# Designing a helical minibinder against a RusA family nuclease

This site asks a binder to cover exposed nonpolar side chains along a helix while also satisfying nearby lysines, hydroxyls and loop backbone groups. The target is a RusA family crossover junction endodeoxyribonuclease from Clostridium botulinum, and the binder is an 82-residue minibinder that meets it with two helices. All structures and binding outcomes here were predicted by computer, and none was measured.

Target sequence: MKLEINGQELTHWETGKLIKRLPGMNDIVKESKKGRGCYQPYSKMKQYYQTIIYSKAVKLPGFNKVNITIDWYEPNAKRDIDNITAGSKFILDALVKASIIQDDSQKFVKALYHNIHIDKKNPRIEVTLKE

Starting binder: SKKELRKELEKVKAAVAKPNKALQKIVIKLVDKVEKKAGGKESAPETVAKLMPIMKPHSAIMKVVYKIARKIERKIEKKIAQ

Here is the predicted structure of the unmutated complex.
Amino acid sequence: MKLEINGQELTHWETGKLIKRLPGMNDIVKESKKGRGCYQPYSKMKQYYQTIIYSKAVKLPGFNKVNITIDWYEPNAKRDIDNITAGSKFILDALVKASIIQDDSQKFVKALYHNIHIDKKNPRIEVTLKE
Amino acid sequence: SKKELRKELEKVKAAVAKPNKALQKIVIKLVDKVEKKAGGKESAPETVAKLMPIMKPHSAIMKVVYKIARKIERKIEKKIAQ
């Protein structure tokens, strides 16, 4: 079963400007360091991207135990693989929030595969779930 | 018997293994309504703000469902271990 997140749907969580990709590790670390008391900007960034992905994920059938493959079609070659694949956090959280999987522990997610591609014309993320 | 307890444990696990079909159907309709009204070119922050009141209660309900199921599973597991 496949879920597609089109790059045209991926905008900056504050400005709404098109960014064509999910935040990566560098973005997550920067936003996490800004938190003070009730001001938690990483939490707002996370909710934004979880919600975008959630709206697509709710239409999937549910799975008890899955292998997940994420194909990242980046708009350019600027980001390293570990930076890109940190964005899987938003995808896994959204699958849980949409009740597609019960949670993202080893009990329910057997494997997580990442493949990186470059596609300037059609940047996107393809998530494949298999039991 | 331990056999009957293991069978009951598997029934509880099966009951929560897949999303509730009725709830998912309602949620999909609400999500579709928000996305149709947005017209595809509306600001994503505004659309996300309209989707959050759907997502948060949906997730909260399912968290409660999973918590109750896990409590029942633990009680059965304890009986099996005796």

Each variant was compared with its parent, the best design up to that point. All changes were in the binder.

## Variant 1

Ile28→Tyr/Pro45→Tyr/Tyr66→Leu made predicted affinity much lower, and the complex could not be modelled reliably. On helix 1, Ile28 had rested against target Val58 and Lys59. On helix 2, Pro45 had met target Gly16 and Tyr48, while Tyr66 hydrogen-bonded to target Ser99. The new rings may have been too bulky, and leucine could not make that bond.

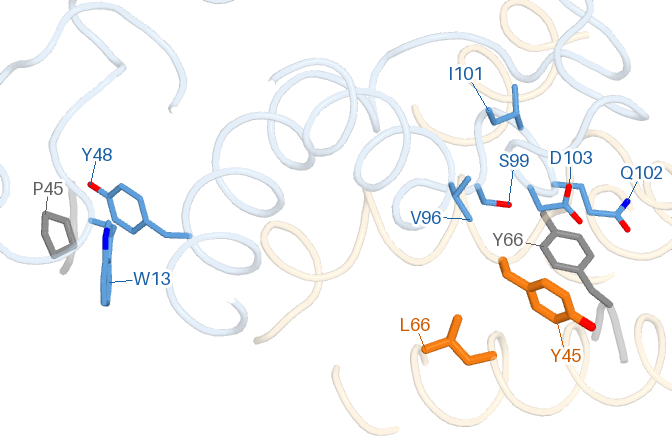
Pro45→Tyr/Tyr66→Leu overlaid on the parent's pose near target Tyr48, Ser99 and Gln102, with old side chains gray, new ones orange and target residues blue. These views use one predicted model apiece and draw its polar contacts as dashes; the text follows the consensus of the predictions, so the two can differ.

## Variant 2

With Ile28→Thr/Ala44→Glu/Pro45→Gln, predicted affinity increased. Thr28 replaced nonpolar contact with a hydrogen bond to the backbone of target Val58. Glu44 lay against target Tyr48 and Ile52, whereas alanine had only grazed Tyr48. Gln45 kept contact with that tyrosine and bonded to the backbone of target Trp13 and Glu14.

Helix 1 also traded contacts with target Gly62, Asn64 and Ala98 for bonds from binder Asn20 and Gln24 to the backbone of target Ser99 and Leu60, respectively. Satisfying exposed backbone plausibly helped, though no change was isolated. This became the parent.

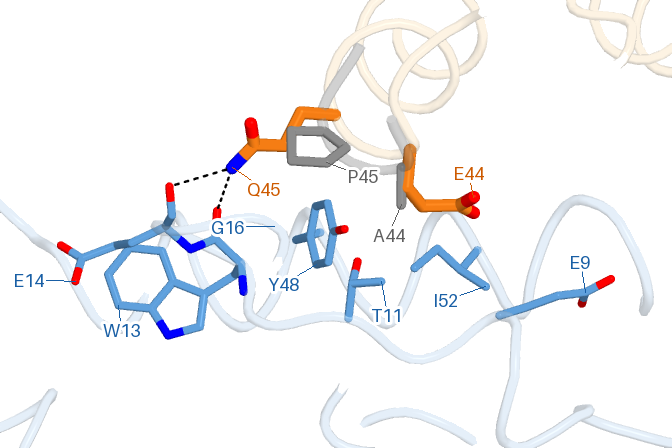
Ala44→Glu/Pro45→Gln beside target Trp13, Glu14, Tyr48 and Ile52.

## Variant 3

Gln24→Arg/Lys56→Asn/Tyr66→Phe was far inferior by the score. Gln24 had bonded to the backbone of target Val58 and Leu60, Lys56 had brushed target Gln47, and Tyr66 had touched target Gln102. The variant's placement was too uncertain to show which change mattered.

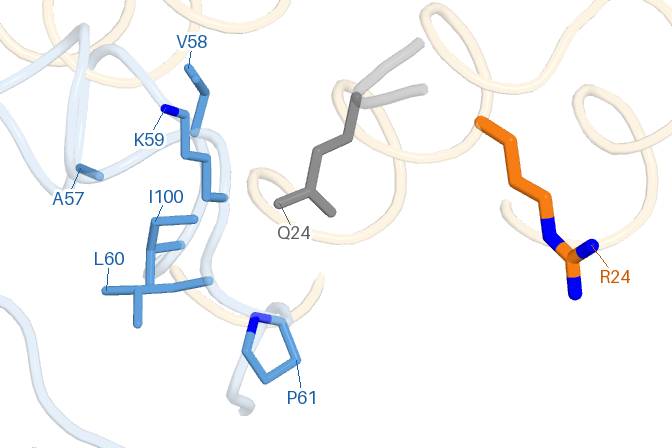
Gln24→Arg overlaid on the parent's pose near target Val58, Leu60 and Pro61.

## Variant 4

The modelled interaction became much weaker with Thr28→Tyr/Met55→Asp/Ser59→Gln, and no dependable pose emerged. Tyrosine removed the small hydroxyl side chain bonded to target Val58, and glutamine enlarged a residue beside target Lys97. Met55 had spanned target Thr51, Tyr54 and Lys97, where a short carboxylate would probably be costly to bury.

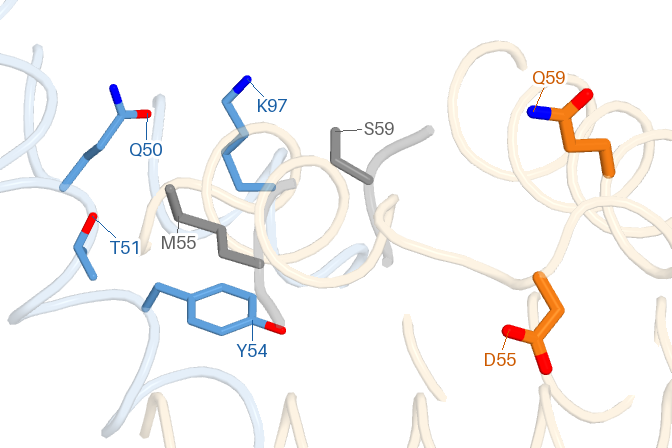
Met55→Asp/Ser59→Gln overlaid on the parent's pose by target Thr51, Tyr54 and Lys97.

## Variant 5

Val27→Leu/Glu44→Asp/Lys56→Gln was much less likely to bind, by the model, which found no trustworthy arrangement. Aspartate kept the charge but may have lacked Glu44's reach to target Tyr48 and Ile52. Val27 and Lys56 had made only marginal contacts, so the old interface explained little of so large a loss.

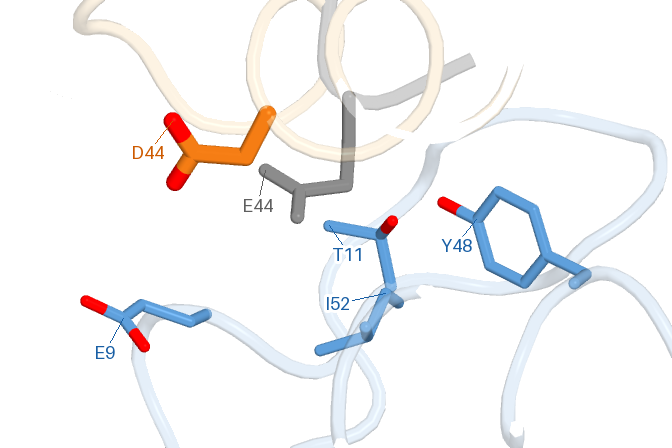
Glu44→Asp overlaid on the parent's pose near target Tyr48 and Ile52.

## Variant 6

Predicted affinity decreased sharply with Glu44→Ser/Gln45→Pro/Met55→Lys, leaving the binding geometry unresolved. Serine shortened the side chain facing target Ile52, and proline could not reproduce Gln45's bonds to the target's Trp13–Glu14 backbone. Lysine also put a positive charge where Met55 had touched target Lys97, possibly causing repulsion.

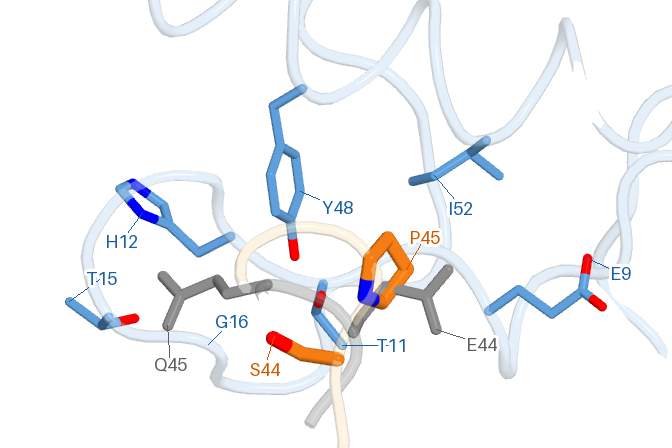
Glu44→Ser/Gln45→Pro near target His12, Gly16, Tyr48 and Ile52.

## Variant 7

For Thr28→Ile/Glu44→Ile/Tyr66→Phe, predicted affinity was far lower and the pose uncertain. Each change removed a polar group: the hydroxyl bonded to target Val58, the carboxylate near target Tyr48, and the hydroxyl on the ring beside target Gln102. Isoleucine had occupied position 28 at the start, so its return alone seemed unlikely to explain losing the pose.

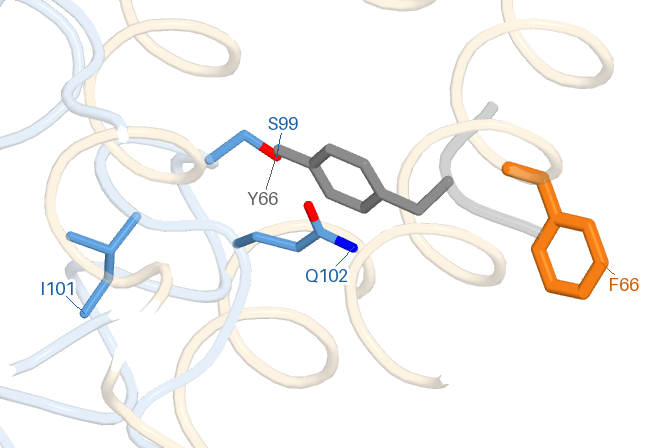
Tyr66→Phe overlaid on the parent's pose by target Ser99, Ile101 and Gln102.

## Variant 8

Asn20→Glu/Leu51→Trp/Ile54→Leu greatly weakened the modelled interaction. Glu20 lost asparagine's bond to the backbone of target Ser99 and merely skimmed target Pro61 and Gly62. Trp51 kept contact with target Thr51 and added Ser55, while Leu54, like isoleucine, hardly reached target Tyr54. Binder Gln24 and Thr28 lost their bonds to target Val58, suggesting that helix 1 had been displaced.

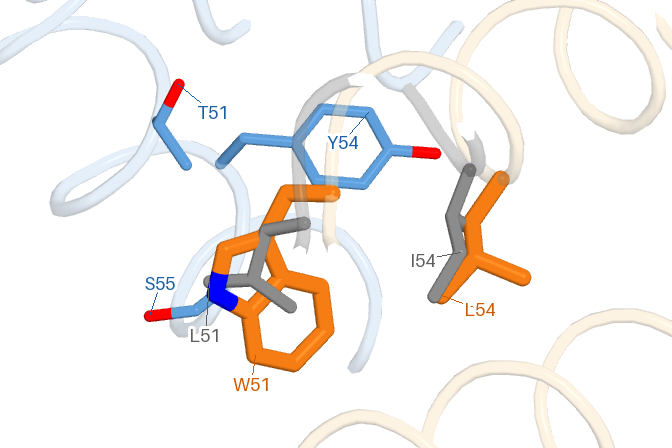
Leu51→Trp/Ile54→Leu facing target Thr51, Tyr54 and Ser55.

## Variant 9

By the score, Glu44→Lys/Ile54→Thr/Lys56→Arg was markedly inferior, and its position on the target was unreliable. Lysine reversed the charge of the residue lying on target Tyr48 and Ile52. Ile54 and Lys56 had only brushed target Tyr54 and Gln47, respectively, which made the reversal a plausible but unproven cause.

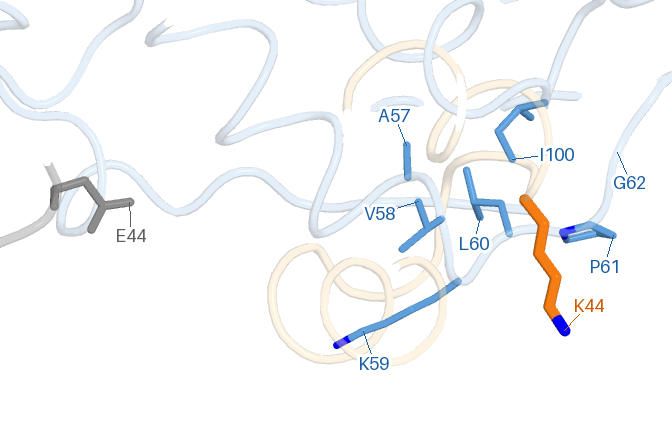
Glu44→Lys overlaid on the parent's pose, with target Val58, Lys59, Leu60 and Pro61 drawn.

## Variant 10

Ser1→Gly/Pro19→Ile/Tyr66→Phe left predicted affinity about the same, and the parent was retained. Binder positions 1 and 19 made no lasting target contact before or after. Phe66 still touched target Gln102 and also met Ser99. The tyrosine hydroxyl therefore appeared dispensable, pointing to the other changes in variants 3 and 7.

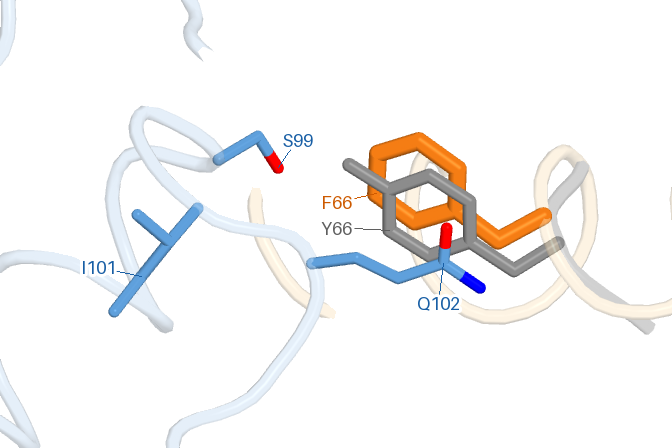
Tyr66→Phe against target Ser99, Ile101 and Gln102.

## Variant 11

Glu35→Gln/Glu44→Val/Gln45→Ala made binding far less likely, by the model, with no clear pose. Glu35 had hydrogen-bonded to target Ser55 and formed a salt bridge with Lys59, a charge pair that glutamine could not keep. Valine and alanine shortened the side chains against target Tyr48 and removed the amide that had bonded to the target's Trp13–Glu14 backbone.

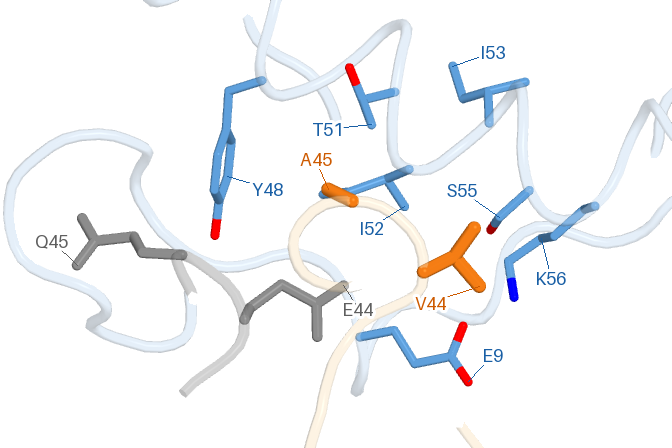
Glu44→Val/Gln45→Ala overlaid on the parent's pose near target Glu9, Tyr48 and Ile52.

## Variant 12

Predicted affinity fell steeply with Glu35→Leu/Leu51→Ile/Tyr66→Asn, and the binder could not be placed with confidence. Leucine offered no polar partner for target Ser55 or Lys59, isoleucine moved a branch point beside target Thr51, and asparagine removed the ring against target Gln102. The lost salt bridge was a suspect shared with variant 11.

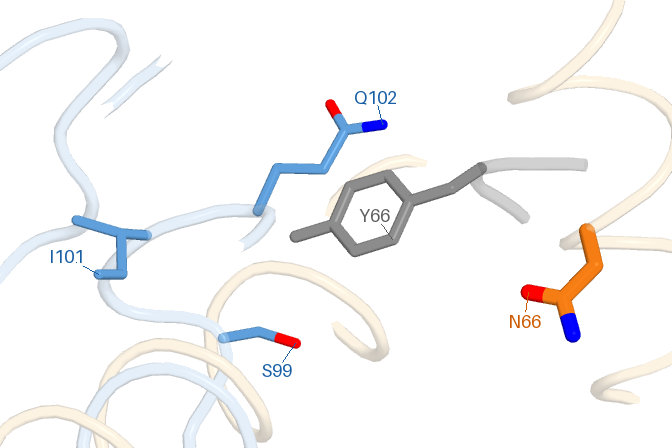
Tyr66→Asn overlaid on the parent's pose near target Ser99, Ile101 and Gln102.

## Variant 13

Thr28→Arg/Asp32→Asn/Glu35→Gln gave a much weaker modelled interaction and an ill-defined complex. Asp32 and Glu35 had both formed salt bridges with target Lys59. Neutralizing them while replacing Thr28, the partner of target Val58, with arginine probably turned local attraction into repulsion.

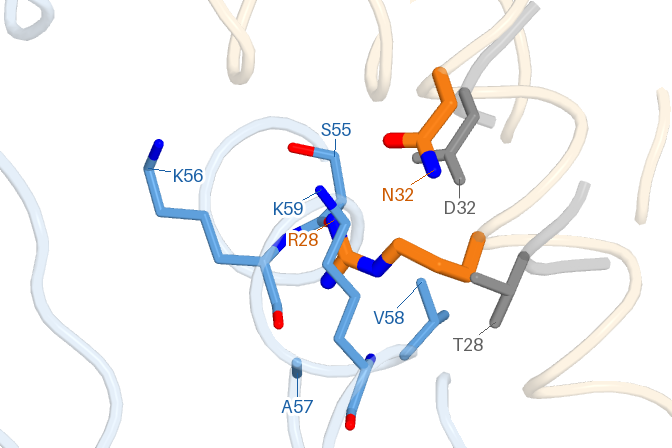
Thr28→Arg/Asp32→Asn overlaid on the parent's pose by target Ser55, Val58 and Lys59.

## Variant 14

With Asp32→Gln/Val48→Asp/Leu51→Phe, predicted affinity was much lower and the docking doubtful. Binder Val48 had nestled among target Tyr48, Thr51 and Ile52, a largely nonpolar patch likely to resist a carboxylate. Glutamine also gave up a salt bridge to target Lys59, and phenylalanine added bulk against target Thr51.

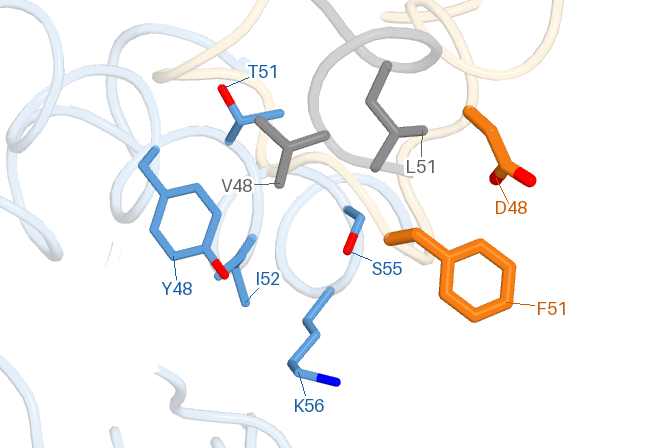
Val48→Asp/Leu51→Phe overlaid on the parent's pose against target Tyr48, Thr51 and Ile52.

## Variant 15

Gln24→Arg/Val27→His/Pro57→Lys made predicted affinity higher. Arg24 lost glutamine's bond to the backbone of target Val58 but still touched that residue, kept the bond to target Leu60 and reached Pro61. His27, like valine, only grazed target Tyr54 and Val58, and position 57 stayed clear of the target. Elsewhere, binder Asn20 added a bond to target Ser99, Thr28 met target Lys59, and Glu44 moved from target Ile52 toward Glu9.

Arginine's reach may have helped, as may removing a proline from helix 2. Because Arg24 also appeared in variant 3, its effect seemed to depend on the accompanying changes. This became the parent.

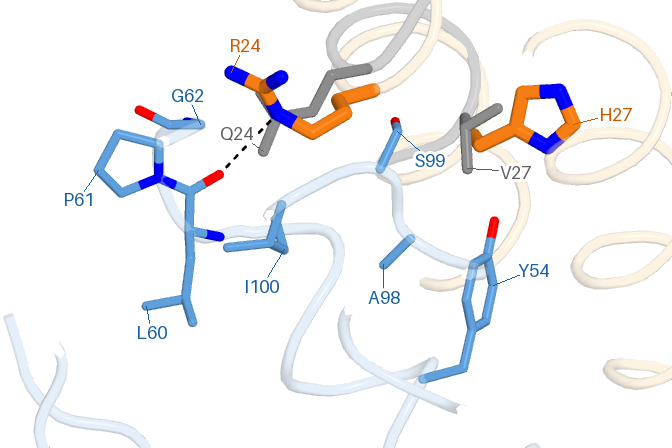
Gln24→Arg/Val27→His near target Tyr54, Leu60 and Pro61.

## Variant 16

Arg24→Tyr/Asp32→Tyr/Leu51→Asn was much inferior by the score and yielded no credible pose. Rigid rings replaced the flexible arginine along target Val58, Leu60 and Pro61 and the aspartate paired with target Lys59. Asparagine made the contact with target Thr51 polar. Any of these could have disturbed the fit.

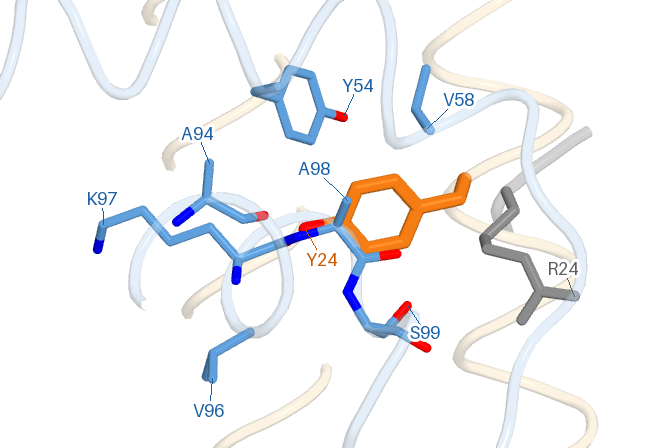
Arg24→Tyr overlaid on the parent's pose, with target Tyr54, Val58 and Ala98 drawn.

## Variant 17

Predicted affinity decreased greatly with Arg24→Ser/His27→Ile/Ser59→Met. Ser24 lost all of arginine's target contacts, and binder Thr28 lost its bond to target Val58. Ile27 settled more closely against that valine, and Met59 added target Val96 to serine's contact with Lys97. The extra nonpolar contact apparently did not compensate for the lost backbone bonds.

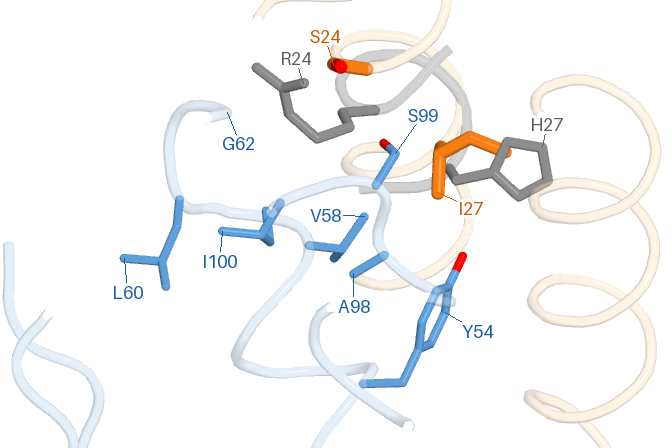
Arg24→Ser/His27→Ile near target Tyr54, Val58 and Leu60.

## Variant 18

Glu44→Arg/Lys56→Glu/His58→Phe was far less likely to bind, by the model. Arg44 traded a hydrogen bond with target Thr11 for a salt bridge with Glu9, and Glu56 traded one with target Gln47 for a salt bridge with Lys97. Phe58 touched target Ala98 and Ser99 but lost histidine's bonds to Tyr54, Ser99 and the Ala98 backbone. Binder Gln45 also lost its bond to target Glu14. The broken network plausibly outweighed the new charge pairs.

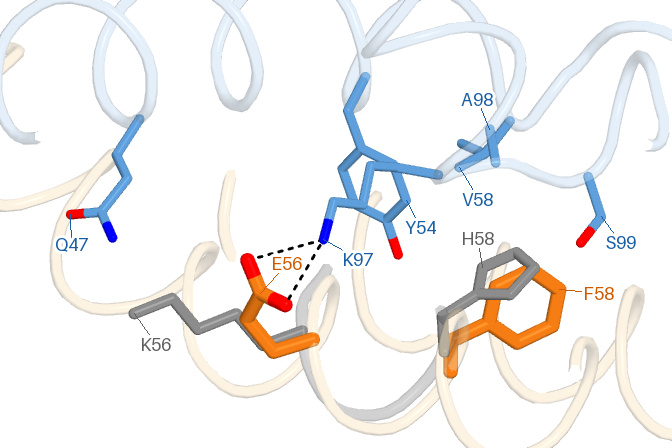
Lys56→Glu/His58→Phe among target Gln47, Tyr54, Lys97, Ala98 and Ser99.

## Variant 19

His27→Asn/Leu51→Ala/Met62→Phe weakened the modelled interaction severely, leaving the pose in doubt. His27 had been only lightly engaged with target Tyr54 and Val58. Alanine may have left a gap over target Thr51, while phenylalanine may have crowded target Ser99, where flexible Met62 had rested.

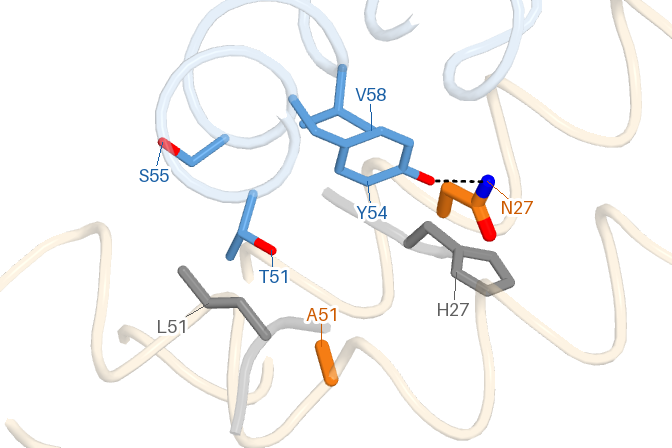
His27→Asn/Leu51→Ala overlaid on the parent's pose near target Thr51, Tyr54 and Val58.

## The resulting design

Variant 15 was the best overall, carrying Gln24→Arg/Val27→His/Ile28→Thr/Ala44→Glu/Pro45→Gln/Pro57→Lys. Its predicted affinity was much higher than that of the starting design, and its interface was modelled with confidence.

Final binder: SKKELRKELEKVKAAVAKPNKALRKIHTKLVDKVEKKAGGKESEQETVAKLMPIMKKHSAIMKVVYKIARKIERKIEKKIAQ

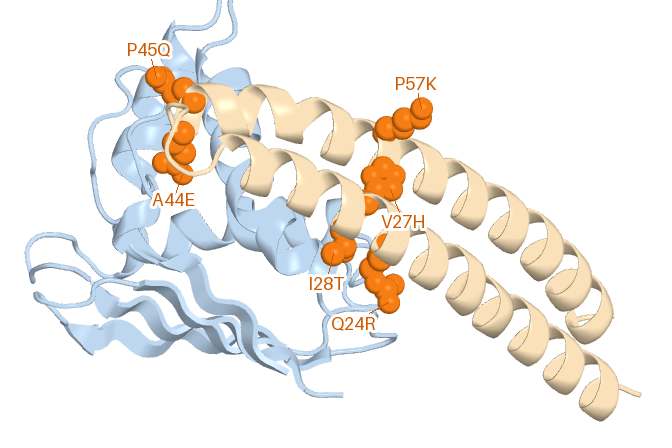
The final complex, with the target pale blue, the binder pale orange and side chains that differ from the start as orange spheres.

## What this target wants

The predictions favor a nonpolar center with polar anchors around it, although changes always came in groups, so individual preferences remain inferences. Binder Val48, Leu51 and Met55 supply medium-sized nonpolar side chains over target Tyr48, Thr51, Ile52 and Tyr54. Binder Asp32 and Glu35 provide negative charge for target Lys59, and His58 offers a polar ring to target Tyr54, Ala98 and Ser99.

Exposed target backbone appears to want hydrogen-bond partners of suitable length: binder Asn20 for Ser99, Arg24 for Leu60, Thr28 for Val58, and Gln45 for Trp13 and Glu14. Glutamate was favored at binder position 44, near target Thr11, while either tyrosine or phenylalanine served at 66.

The modelled results argue against charged or polar residues in the center, bulky ones at binder positions 28 and 51, and neutralizing the acids facing target Lys59. New packing or salt bridges did not rescue predicted affinity when they came at the cost of these hydrogen bonds.